# Mutating a minibinder against a Cannabaceae LRR domain containing protein

Target, an LRR domain containing protein from Cannabaceae: MLIICISLMLHLWQLGPDFKFQTIAQNLPPEEVSALKDMSNKLGRKQPFEFNASVCIDDQRFAIFVAGISCDCTYDNNRTCHVTKLFWNDDGLTGNVPEEVANLTHLEELNLSGNELYGAIPDFLGNMTSLYQVDLSNNQLSGPIPDSVGNLKAQAQNL

Starting minibinder: MYLIVYKKPNGTTDLIIGPDENFFSYADPDDEYEYYLYASNKEELKELLKDEGVSPHLKRIIKKLLS

Predicted complex (target, then binder):
């Protein structure tokens, strides 16, 4: 009898309290969440939250002004987000430009200007197929500009 | 397309590259530079290829950007 409150109301009651929270969340892939965590830890970035899969949710102003990211959440029928912009400029960062930047596979704009970054400008920037805007100015980077930076033009052809 | 490359006497190198002039970062014109390269469009990039002050290495990068 209880289970049969079931038939008409069953769909609703089978959905139970646990099922009430099955709204489709707009999530970052785990690889991008890990990349953001690892980069912020390596660079000494302080933020009043922990990066998680939901950082891009409906309030993009939090993502922009607190997390320093912009997202595109139109993937997989609006179920998946990707980081498209990283603007951690003037954030008191130190260290090298981290390799995990390349794990943001849909990244279009990278702004790390006005920090205390050192070491080389990384070769991998030219291999990032969505990347078309880079600002690494006002740091303490050194060494030659990698030949691969010339590859960024391919994305900028969308003039 | 723009390219900003400059090197200060202390050996530091700055890079800005992007599709147009709409950006917030800007090299301070009062800073001391060992060299400073600026191009705000393809025509200006082509002029850098004629500049004897631009290294062969940077010219290869500029040629890739123009191709």

All structures and binding outcomes here are computed predictions, not measurements.

## S25V + H57N

With S25V + H57N, the modelled interface deteriorates. The binder's loop residue Ser25 hydrogen-bonds to target Ser113 and Asp135, while His57, on its second helix, bonds to target Asp147 and the Ile145 backbone. Valine lacks a hydroxyl and asparagine is shorter than histidine, so either could disrupt these bonds. No reliable pose emerges, and the starting sequence remains the working design.

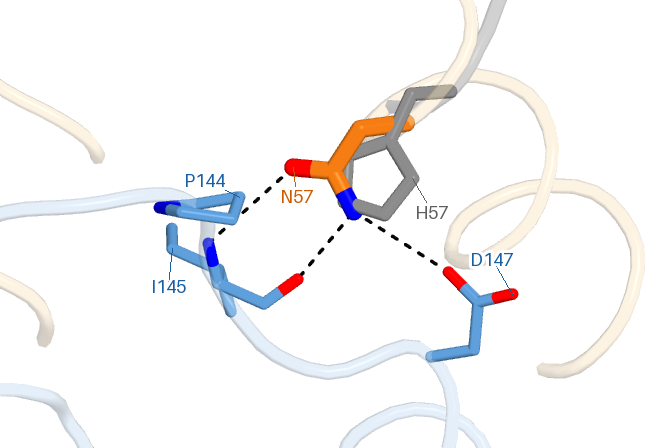
H57N, with the old side chain in gray, the new one in orange and target Pro144, Ile145 and Asp147 in blue. Each close-up shows one of several predicted models, with close polar atoms joined by dashes; the text goes by what most predictions agree on, which may be fewer bonds.

## K64F + L65D

K64F + L65D gives a poorer predicted binder and is dropped. On the binder's second helix, Lys64 hydrogen-bonds to the backbone of target Asp147, and Leu65 rests against target Gly150 and Lys153. The variant cannot be placed with confidence, but phenylalanine has no side-chain donor, and aspartate puts charge where a nonpolar group sat.

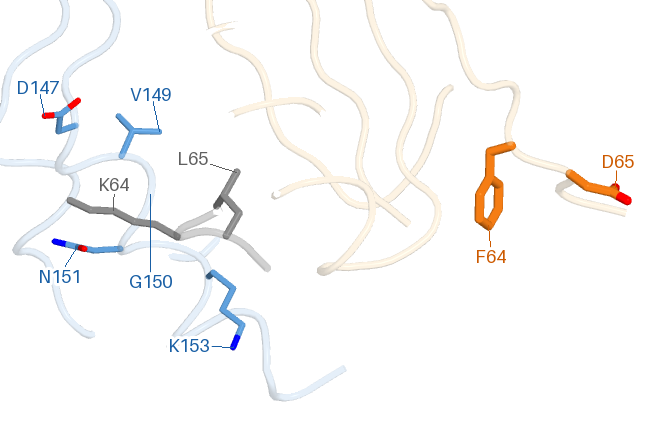
K64F + L65D overlaid on the earlier pose, near target Asp147, Gly150 and Lys153.

## I17M + L58T

The modelled interaction gets weaker with I17M + L58T. Ile17, on the binder's second strand, pairs its backbone with target Val134 and packs against it, while binder Leu58 only grazes target Ile145. Flexible methionine may support the strand less well than branched isoleucine, though the uncertain pose leaves this untested. Neither mutation stays.

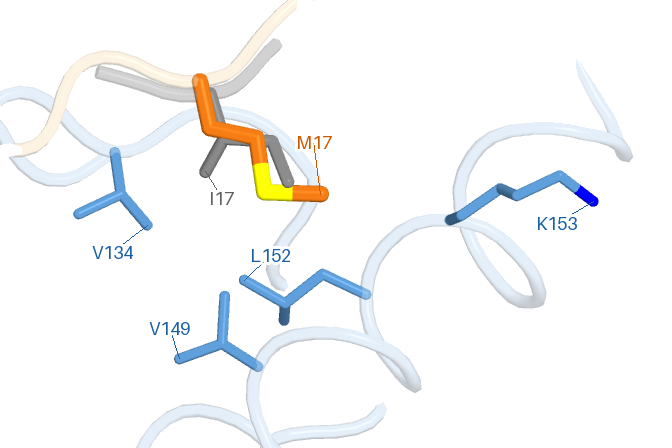
I17M beside target Val134, Val149, Leu152 and Lys153.

## G18V + F23Y

G18V + F23Y also makes a poorer predicted binder, and is discarded. Binder Gly18 ends the second strand near target Tyr132 and Gln133, and the binder's loop residue Phe23 brushes that same glutamine. Such faint contacts do not explain the loss of a dependable pose. Valine might crowd the site or resist a backbone shape that glycine allows.

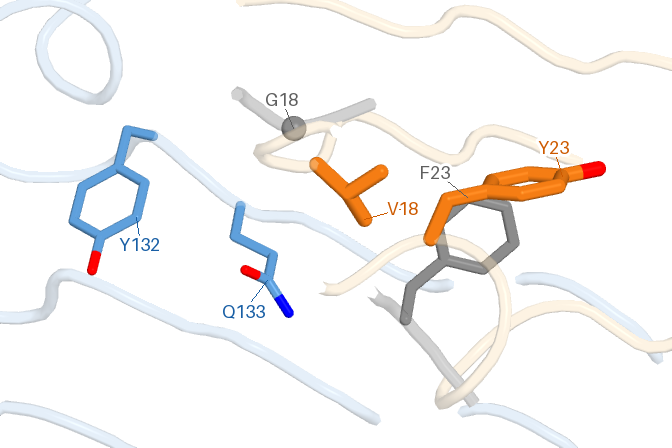
G18V + F23Y beside target Tyr132 and Gln133.

## T13I + I61V

T13I + I61V leaves the modelled interface about as good as before, so the working design stands. Like threonine, binder Ile13 pairs with the backbone of target Leu141 and contacts Ile145. Shortening binder Ile61 loosens its packing on target Ile145 and Asp147. Elsewhere, binder Leu15 loses target Val149, while binder Leu65 gains a backbone bond to target Gly150. Gains and losses may cancel.

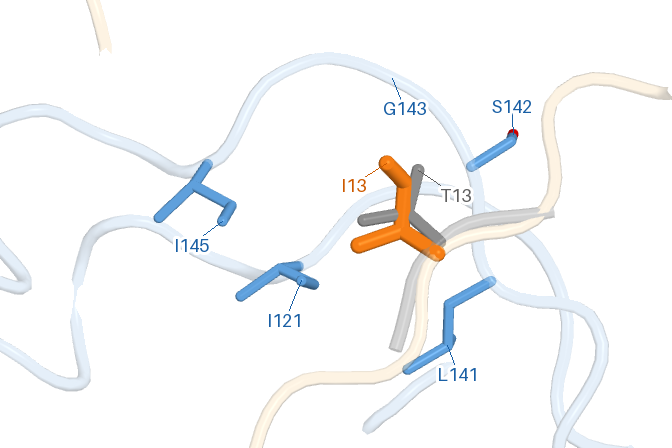
T13I among target Ile121, Leu141, Ser142 and Ile145.

## D14Q + L65F

Under D14Q + L65F, the modelled interface deteriorates, and the pair is set aside. Asp14, on the binder's second strand, lies against target Ser137 and hydrogen-bonds to the Asn138 backbone. Glutamine is longer, and phenylalanine is bulkier than the binder leucine facing target Gly150. Crowding at either site is plausible, but there is no trustworthy pose to inspect.

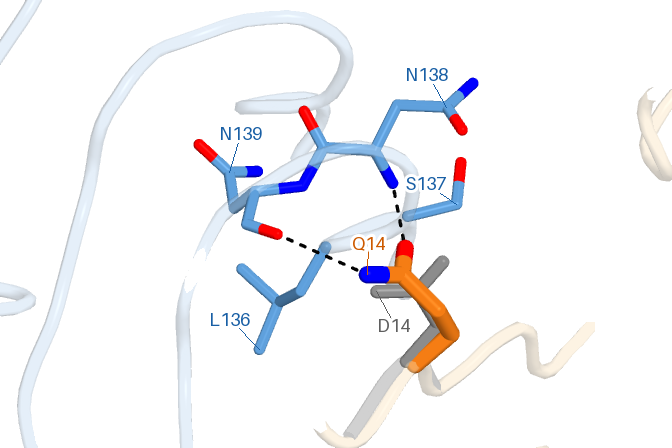
D14Q beside target Leu136, Ser137, Asn138 and Asn139.

## I17F + H57W

The I17F + H57W design is a poorer predicted binder and is not kept. Large rings replace the binder isoleucine that meets target Val134 and the histidine that bonds to target Ile145 and Asp147. The binding geometry becomes uncertain. Together with the methionine and asparagine variants, this hints that the original shapes matter, although neither position is tested alone.

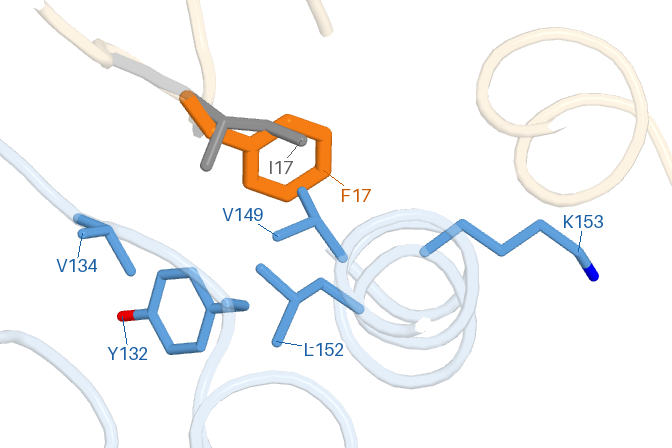
I17F near target Tyr132, Val134, Val149 and Leu152.

## T13I + A27P

With T13I + A27P, the modelled interface improves, and this becomes the working design. Binder Ile13 keeps its backbone bond to target Leu141 and now packs against Ser142 as well as Ile145. The binder's loop position 27 makes no lasting target contact before or after, though proline could stiffen the loop. Since T13I brought no net gain alongside I61V, the credit cannot go to isoleucine alone.

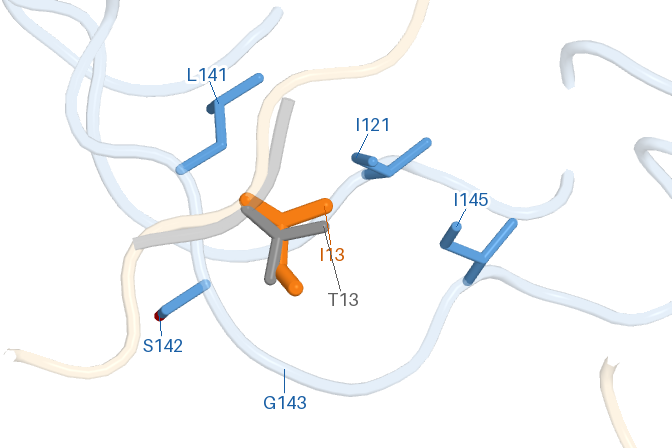
T13I with target Leu141, Ser142, Gly143 and Ile145.

## I13W + P19I

The modelled interaction gets weaker with I13W + P19I, so neither is retained. Binder Trp13 preserves isoleucine's contacts and adds a hydrogen bond to the backbone of target Gly143. In the binder's loop, Ile19 still meets target Tyr132, bonds through its backbone to Gln133 and reaches Ala156. Farther away, binder Met1 loses target Lys153, and binder Lys64 loses its bond to target Asp147. These distant losses may outweigh the local gains.

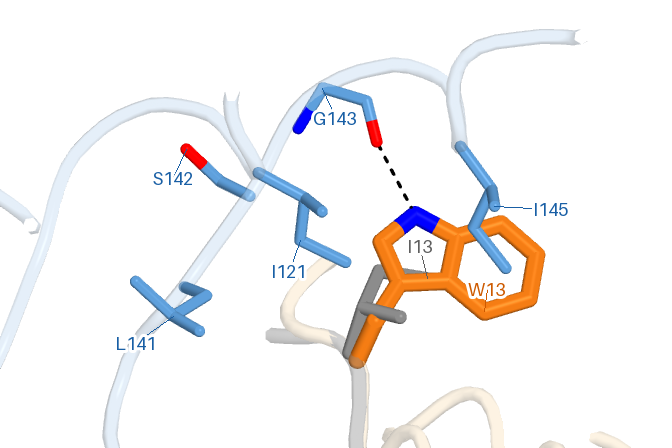
I13W among target Ile121, Ser142, Gly143 and Ile145.

## D14N + L15K

D14N + L15K produces a far poorer predicted binder, which is rejected. Leu15, midway along the binder's second strand, pairs with the backbone of target Leu136 and nestles among Ile121, Ile145 and Val149. No convincing pose survives. Burying a lysine's charge in that hydrophobic patch seems a likelier cause than the modest change from aspartate to asparagine.

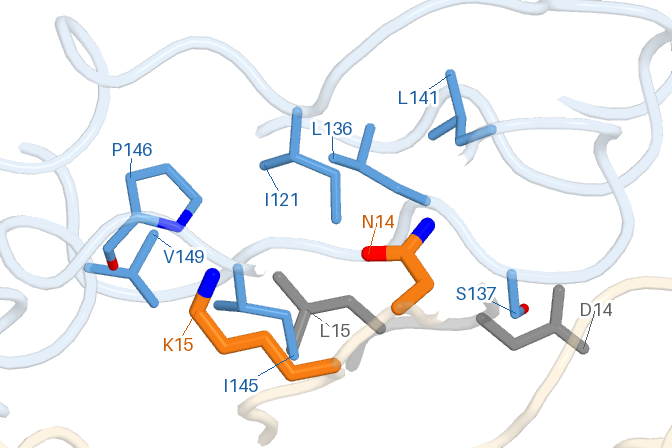
D14N + L15K overlaid on the earlier pose, near target Ile121, Ser137, Ile145 and Val149.

## M1L + L58P

After M1L + L58P, the modelled interface deteriorates, and the working design is unchanged. Binder Met1 leans on target Lys153, and binder Leu58 hardly reaches target Ile145. The new placement is unreliable, but proline lacks a backbone amide hydrogen and could distort the binder's second helix beside His57.

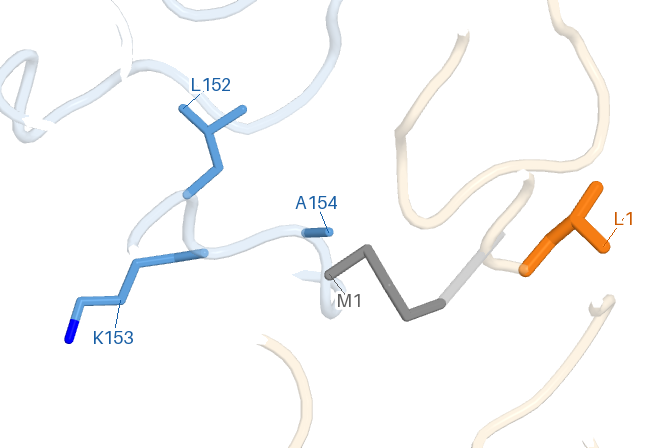
M1L beside target Leu152, Lys153 and Ala154.

## G18V + K64E

G18V + K64E makes the modelled interaction much weaker and is abandoned. Valine again replaces the binder glycine near target Tyr132 and Gln133. Glutamate cannot donate the hydrogen bond that binder Lys64 gives to the backbone of target Asp147, and that acidic residue may repel it. Without a credible pose, the two effects cannot be separated.

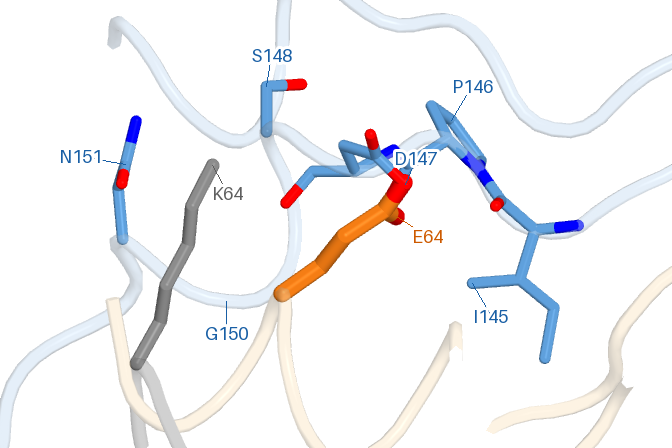
K64E overlaid on the earlier pose, near target Asp147, Ser148, Gly150 and Asn151.

## L15N + R60N

The modelled interface deteriorates sharply with L15N + R60N, and both mutations are dropped. Asparagine at binder position 15 offers a polar group to target Ile121, Ile145 and Val149. At position 60 on the binder's second helix, it cannot form arginine's salt bridge with target Asp147. The pose is unresolved, but the result echoes L15K in suggesting that the patch needs a hydrophobic partner.

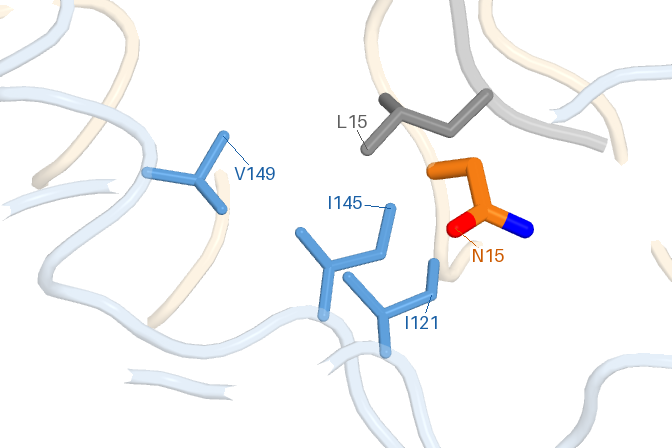
L15N overlaid on the earlier pose, among target Ile121, Ile145 and Val149.

## I4R + I16A

I4R + I16A yields a better predicted binder and becomes the working design. On the binder's first strand, Arg4 hydrogen-bonds to target Ser137, where isoleucine had no steady contact. Binder Ala16 gives up isoleucine's packing against target Asp135 and Ser137, and binder Leu15 gains a backbone bond to Ser137. Trimming a bulky nonpolar group may let the strand settle closer to this polar surface.

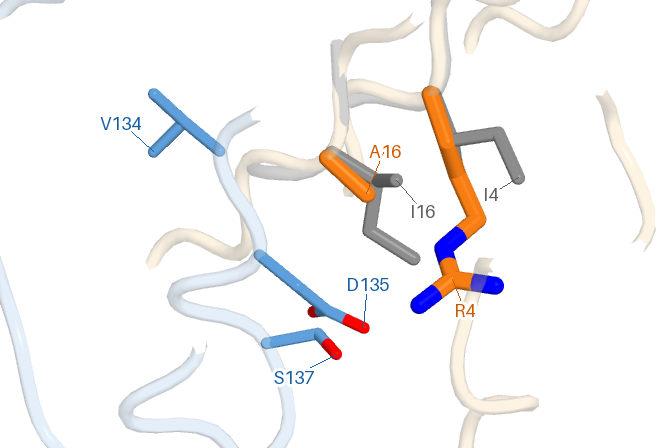
I4R + I16A beside target Val134, Asp135 and Ser137.

## D14F + L58F

With D14F + L58F, the modelled interaction gets weaker, and the pair is not adopted. Binder Phe14 covers target Ser137 and Asn138 but loses aspartate's hydrogen bond, and binder Arg4 no longer bonds to Ser137. Binder Phe58 does pack against target Ile145. A large ring may simply suit the polar loop around target Asn138 poorly.

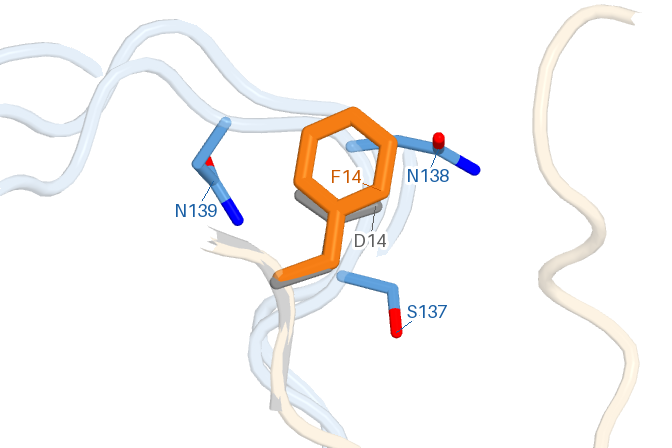
D14F against target Ser137, Asn138 and Asn139.

## D14G + P56E

The modelled interface improves greatly with D14G + P56E, making this the new working design. Binder Gly14 has only faint contacts, and position 56, on the second helix, has no steady ones before or after. The gains lie elsewhere: binder Tyr6 bonds to the backbone of target Asn138, binder Leu58 packs against target Ile145, and binder Ile61 reaches target Val149.

Binder Arg4 and Leu15 lose their bonds to target Ser137, and binder Ile17 loses touch with target Leu152. Glycine may make room for Tyr6, while removing proline may let the helix settle, but neither mutation is tested alone.

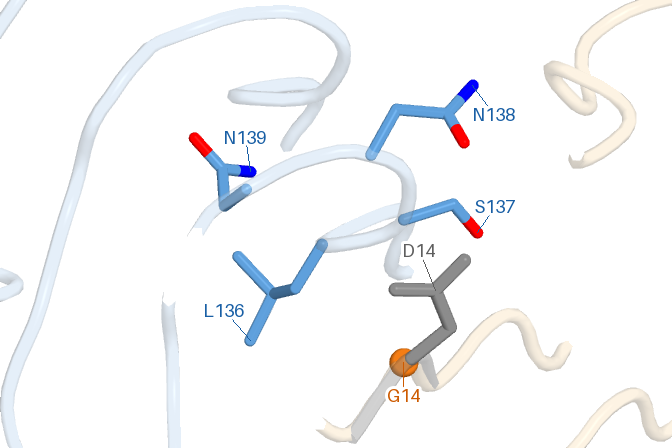
D14G beside target Leu136, Ser137, Asn138 and Asn139.

## F24N + I61K

F24N + I61K gives a much poorer predicted binder and is not carried forward. The binder's loop residue Phe24 lies against target Asp135, and its helical Ile61 fits against target Ile145, Asp147 and Val149. No clear pose remains. Valine appeared tolerable at binder position 61, so charge in this largely nonpolar site is a plausible culprit, as is losing the phenylalanine ring.

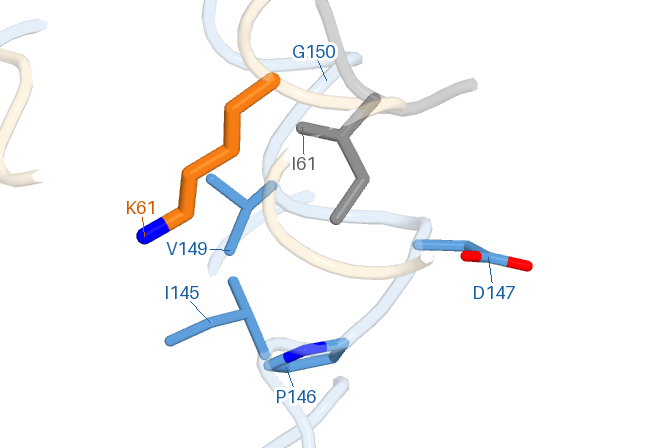
I61K overlaid on the earlier pose, near target Ile145, Asp147 and Val149.

## The final design

The best design carries I4R + T13I + D14G + I16A + A27P + P56E. It is a far better predicted binder than the start, with a confidently modelled interface.

Final sequence: MYLRVYKKPNGTIGLAIGPDENFFSYPDPDDEYEYYLYASNKEELKELLKDEGVSEHLKRIIKKLLS

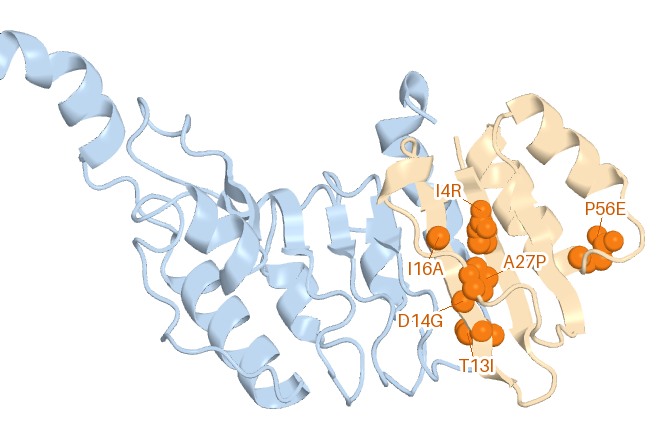
The final complex, with the target pale blue, the binder pale orange and the mutated side chains as orange spheres.

## What this target wants

The predictions favor a binder strand whose residues 13, 15 and 17 pair with the backbones of target Leu141, Leu136 and Val134. Hydrophobic side chains at binder positions 13, 15, 58 and 61 cover the patch formed by target Ile121, Ile145 and Val149. Small residues at binder positions 14 and 16 appear to suit the polar stretch from target Asp135 to Asn138.

Around this core, the models favor hydrogen bonds from binder Tyr6 to target Asn138, from binder Ser25 to target Ser113, and from binder His57 and Lys64 to target Asp147. They disfavor polar or charged residues at binder positions 15, 61 and 65, glutamate at 64, proline at 58, valine at 18, and large rings at 14, 17 and 57. Because every mutation came with a partner, these preferences remain inferences.